The binder, a nanobody, covers a patch of strands and loops where aromatic and aliphatic side chains lie beside an arginine and exposed backbone groups. This surface belongs to CUB and sushi domain-containing protein 3-like from Branchiostoma. All structures and binding effects described here are computed, and none is measured in a laboratory.

Target sequence: MLWCWKLILVTTWMLHRHTGHAQEWGDCGGNITGQSSGFVHSPNYPGRYSNNLDCTWTIEVNEWEGVSLTPVSFNLEENFDWLGVYKKGVDNFISLGLFTGTNFTEKLVAWSHTIRLVFRTDYSYSEDGFKIHFEGNKITEKI

Starting nanobody: EVQLVESGGGVVQPGGSLRLSCVASRIDFSNFDVAWYRQTPGNQRDWLATITNNGRTSYADSVKGRFTVSRDNAKNTVYLQMNSLRPEDTALYYCRDFNNTYWGQGTLVTVSS

Co-folded model of the target and the binder:
Amino acid sequence: MLWCWKLILVTTWMLHRHTGHAQEWGDCGGNITGQSSGFVHSPNYPGRYSNNLDCTWTIEVNEWEGVSLTPVSFNLEENFDWLGVYKKGVDNFISLGLFTGTNFTEKLVAWSHTIRLVFRTDYSYSEDGFKIHFEGNKITEKI
Amino acid sequence: EVQLVESGGGVVQPGGSLRLSCVASRIDFSNFDVAWYRQTPGNQRDWLATITNNGRTSYADSVKGRFTVSRDNAKNTVYLQMNSLRPEDTALYYCRDFNNTYWGQGTLVTVSS
């Protein structure tokens, strides 16, 4: 009885680990910790995002790592809907870029273990949104 | 509630200049990215310029070379310097705090002879 219970728990736990897909965050915001990689996408992705969104994700990787962002897809209403990328500073977050339309095309290396993504949409028009791969990399390159 | 207040609008002749100000209350504006927009009488909305919290700027093609966005963190203020104004620049000008959902009420600029 006890042996069978332990075996069931172990096998179930191991199967989830082996068959799990890369973790994705697609709710409007959230705190992402304890992950070395994954995806953040706009709400309703791959469908169109809603108007009047105010979504913030904070991504924290290991303190020895820097966060890198690689756009998988990026299409926002140009100049009216924006994705802001920020790194953690001493007392605030420092802008690394503001992206709109289709202009987030290259990997962005933050050189910080903590970044924040801010997605703001206005009251009209939407597009297909975004999906971004994040990963933590060793800080062997200068911050 | 945070308020953004635009000022500096008025009536100016073609070729003239104006400097608009966007002042925030109840927040430290130095921590925020700010954009300028205008709404013309035909209800057309145009993005004009953006300045990040670390001072990087970008401009719409229609105003590049004529308009300059800047910030003075000691005064909690973002500016839009508008030079070589044209009748088509007549609009309600307003600022937007990107890091939050705050919008200003606008300041009217009229360019006419």

Numbering runs sequentially along each chain rather than by an antibody scheme. Each round makes substitutions in the template, the best binder so far.

Binder N31 in CDR1 hydrogen-bonds to target N92, and F98 in CDR3 rests against target W82, L98 and R120. What do N31->D and F98->I do together? The calculation favors the pair, which enters the template. The pose shifts: D31 grazes target F93, I98 retains target W82 and L98, and binder N99 and T101 gain hydrogen bonds to target Y86 and R120, respectively. A smaller hydrophobic side chain may let CDR3 settle better, though this round cannot separate the substitutions.

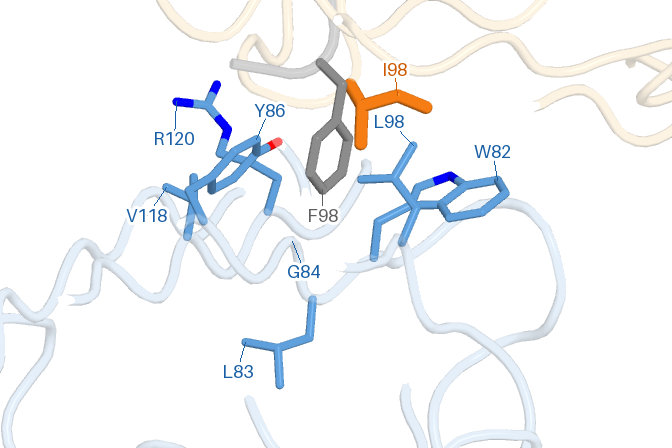
F98->I is shown with the old side chain gray, the new one orange, and target residues, including W82, L98 and R120, blue. Dashes in these pictures mark polar contacts in a single prediction; the description keeps to bonds found in a majority of the models.

Binder D33 and N99 both hydrogen-bond to target Y86, and binder T101 to target R120. How do D33->E, N99->E and T101->S fare? They are predicted to be strongly deleterious, and the model cannot place the binder reliably. The longer glutamates may disrupt the bonds around Y86.

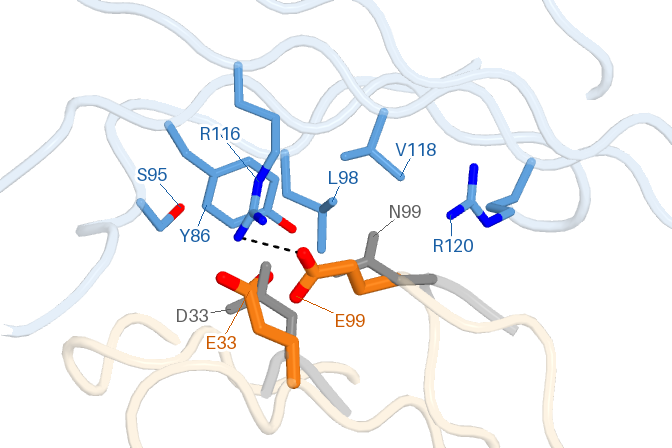
N99->E and D33->E appear near target Y86, L98 and R120.

What follows from I98->P and N99->T, where the isoleucine touches target W82 and L98 and the asparagine bonds to target Y86 and R120? By the model, this variant is less likely to bind, and its pose is uncertain. Proline may distort CDR3, or threonine may fall short of Y86.

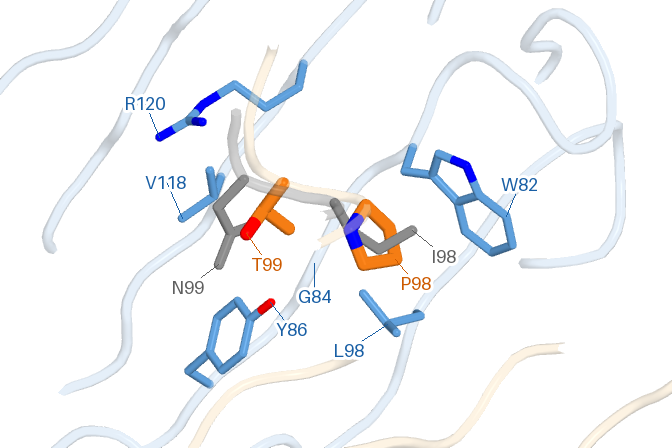
N99->T and I98->P are drawn with target W82, Y86 and L98.

Binder R96 in CDR3 hydrogen-bonds to the backbone of target F80. What is the effect of R96->H? It is disfavored by the calculation, and no dependable pose emerges. Histidine probably lacks the reach to replace arginine's bond.

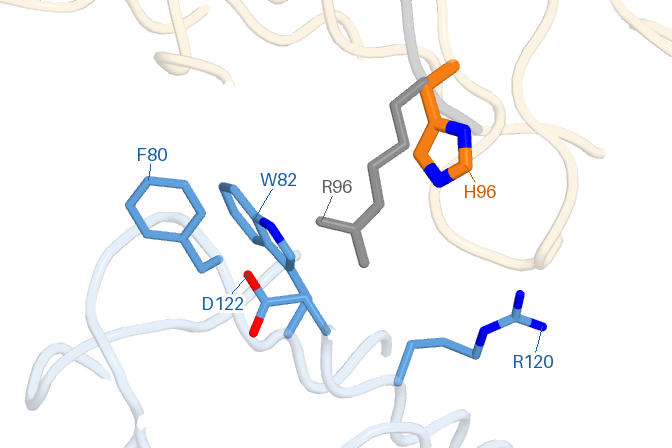
R96->H is shown beside target F80, W82 and D122.

Binder D31 only brushes target F93. What happens on reverting it with D31->N? The substitution is predicted to be neutral, so the template keeps D31. N31 lightly touches target N92 and F93, and binder T101 loses its bond to target R120. This points to F98->I as the likely source of the first round's gain.

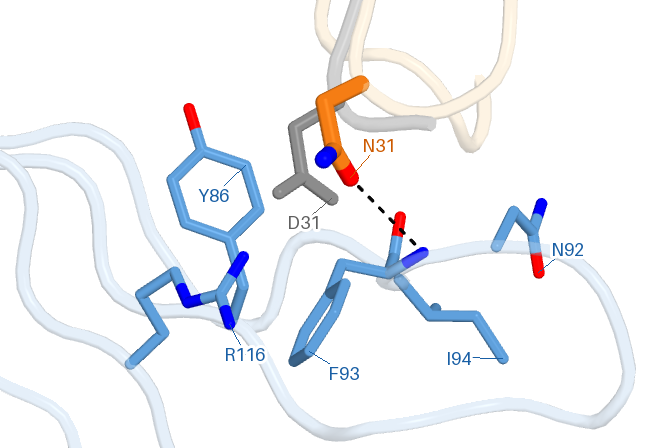
D31->N appears with target N92 and F93.

In CDR1, D33 lies against target Y86 and L98, hydrogen-bonding to the tyrosine. How does D33->W compare? The model makes binding far less likely and finds no reliable placement. Tryptophan cannot accept a hydrogen bond as aspartate does, and may also crowd the site.

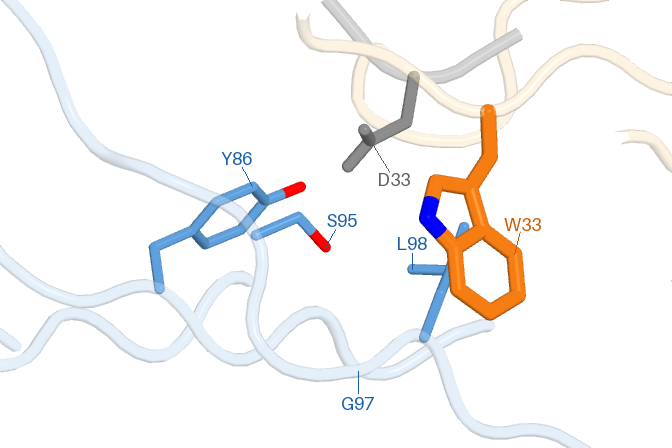
D33->W is drawn with target Y86, S95 and L98.

Binder N53 in CDR2 bonds to the backbone of target F93 and S95, while binder I98 meets target W82 and L98, and binder T101 bonds to target R120. What comes of N53->Y, I98->T and T101->N? The calculation strongly disfavors the set, leaving the pose unresolved. Lost backbone bonds or a polar group on the hydrophobic patch could be responsible.

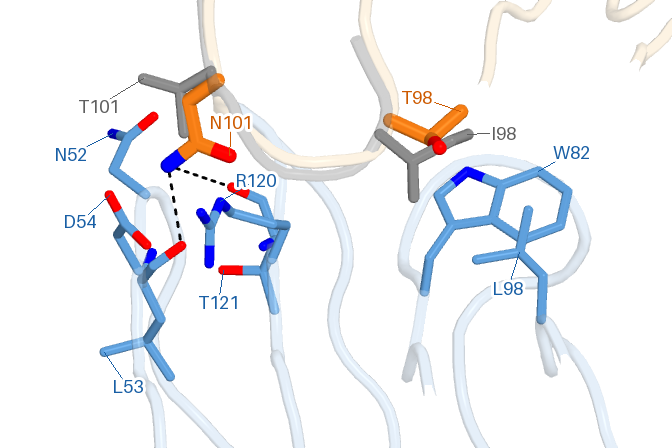
I98->T and T101->N are shown near target W82, L98 and R120.

Binder D28 and V34 in CDR1 make no lasting target contact, whereas T101 bonds to target R120. What about D28->T, V34->I and T101->N? Together they are predicted to be beneficial, and all three are carried forward. N101 hydrogen-bonds to the backbone of target T121, while T28 and I34 stay off the interface. The gain may come from that bond or from the shaping of CDR1. Either way, T101->N now seems an unlikely sole cause of the previous loss.

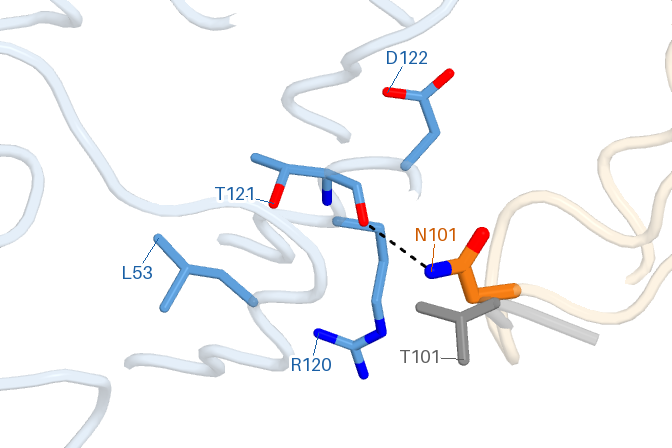
T101->N appears beside target L53, R120 and T121.

How does D33->T fare, putting a small polar residue where aspartate touches target Y86 and L98? It is strongly disfavored by the calculation. T33 keeps only L98, and the binder shifts, gaining framework contacts with target Y123 but losing the bonds from its N53 to the target backbone. Since small and large replacements both fare badly, aspartate's bond to Y86 probably anchors the pose.

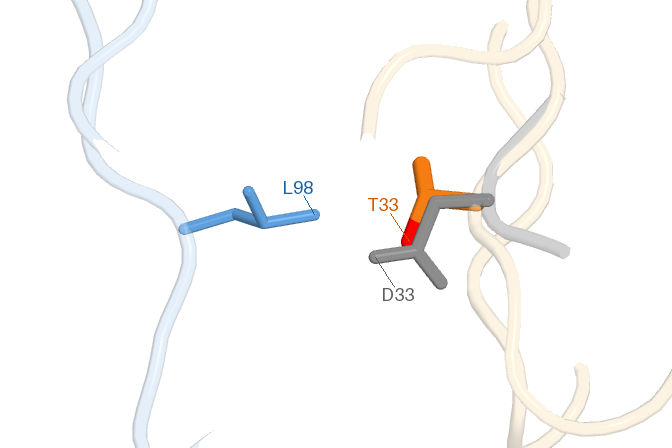
D33->T is shown with target L98, the old binder laid onto the new pose.

Binder R56 in CDR2 hydrogen-bonds to the backbone of target L96. What does R56->K do? The variant is more likely to bind, by the model, and becomes the template. K56 has no persistent target contact, so the contacts do not explain the gain.

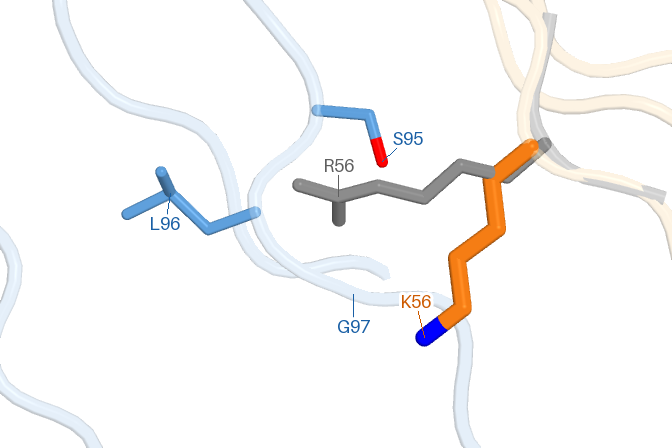
R56->K is drawn near target S95, L96 and G97.

Does F32->L matter, at a CDR1 position with no regular contact with the target? The prediction is neutral, and the template retains F32. Leucine also stays off the interface, suggesting that either hydrophobic residue serves here.

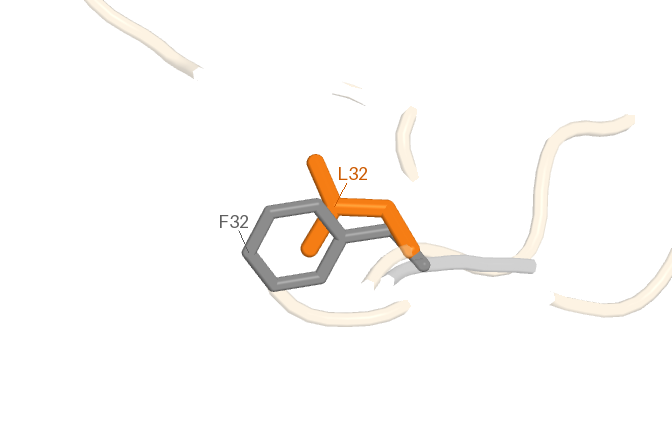
F32->L is shown with no target residue close enough to draw.

In CDR3, N99 bonds to target Y86 and R120, N100 skims target R120, and N101 bonds to the backbone of target T121. What results from N99->E, N100->Y and N101->I? The combination is predicted to be highly deleterious, with no trustworthy pose. Disruption of the loop's hydrogen bonds is a plausible cause, although no single substitution can be blamed.

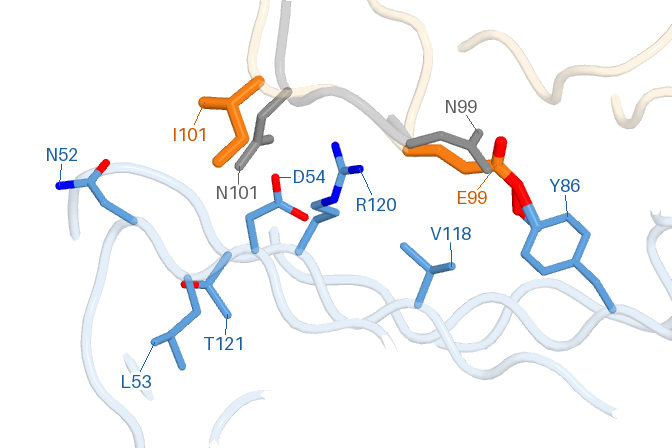
N99->E and N101->I appear with target Y86, R120 and T121.

Binder F29 in CDR1 has no stable contact with the target. How does F29->I turn out? Favored by the calculation, it joins the template. I29 does not engage the target either, but binder T52 now rests on target L98. The effect may be indirect, through the packing of neighboring binder loops.

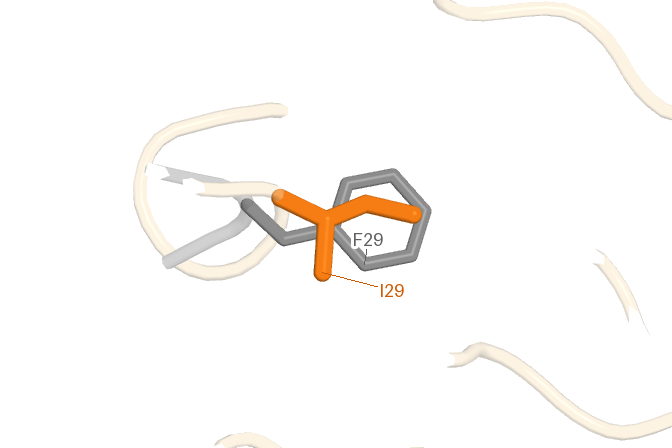
F29->I is drawn with no target residue nearby.

Binder D33 bonds to target Y86, T52 touches target L98, and N101 contacts target R120 and T121. What is predicted for D33->Y, T52->V and N101->G? Binding is much less likely, by the model. In a shifted pose, Y33 lies against target W82 and L98 and leaves Y86, V52 disengages, and G101 scarcely reaches R120. Binder Y37 also loses its bond to W82. The result fits an anchoring role for D33, though all three substitutions may contribute.

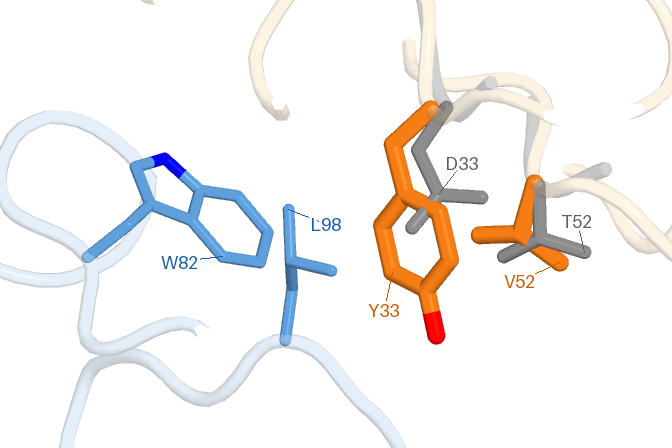
D33->Y and T52->V are shown with target W82 and L98, the old binder laid onto the new pose.

In this template, D31 bonds to target N92, N54 bonds to the backbone of target S95, and I98 sits on target W82 and L98. How do D31->N, N54->T and I98->F fare? The calculation strongly disfavors them. N31 and F98 keep the same partners, but T54 loses the backbone bond and binder T52 leaves L98. Because D31->N alone is neutral in an earlier round, the lost bond and the bulkier phenylalanine are the likelier causes.

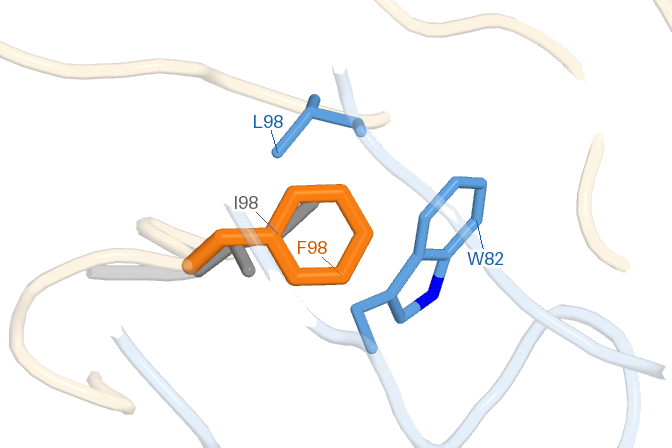
I98->F appears beside target W82 and L98.

The best design overall carries D28->T, F29->I, N31->D, V34->I, R56->K, F98->I and T101->N. By the model, it is far more likely to bind than the starting nanobody, and its interface is predicted with confidence.

Final sequence: EVQLVESGGGVVQPGGSLRLSCVASRITISDFDIAWYRQTPGNQRDWLATITNNGKTSYADSVKGRFTVSRDNAKNTVYLQMNSLRPEDTALYYCRDINNNYWGQGTLVTVSS

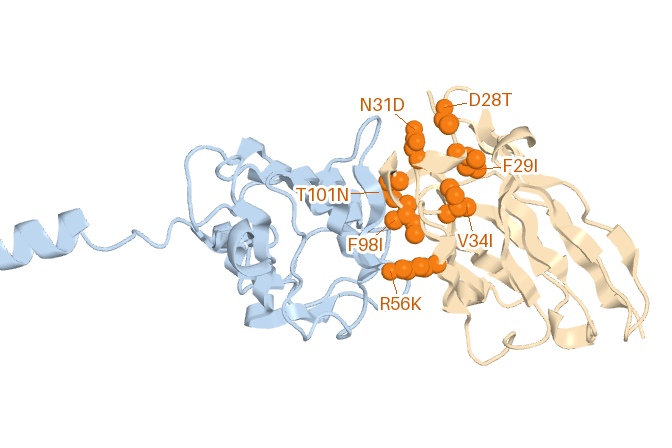
The whole final complex shows the target in pale blue, the binder in pale orange, and side chains that differ from the start as orange spheres.

The predictions favor a binder that combines compact hydrophobic contact with well-placed hydrogen bonds. Binder I98 covers target W82 and L98, while binder D33 and N99 bond to target Y86, and D33 tolerates neither replacement tried alone. Binder N53, N54, R96 and N101 supply polar groups that reach the target backbone, although only R96 is tested by itself. The binder's framework residues Y37, R45 and W47, never varied, add contacts around target F80, W82 and Y123, with a salt bridge from R45 to target D122. Away from direct contact, the calculation prefers isoleucine at binder position 29 and lysine at 56. It argues against replacing D33, shortening R96 to histidine, or stripping the contact asparagines, and, on evidence from combined substitutions, against an aromatic, polar or proline residue at binder position 98.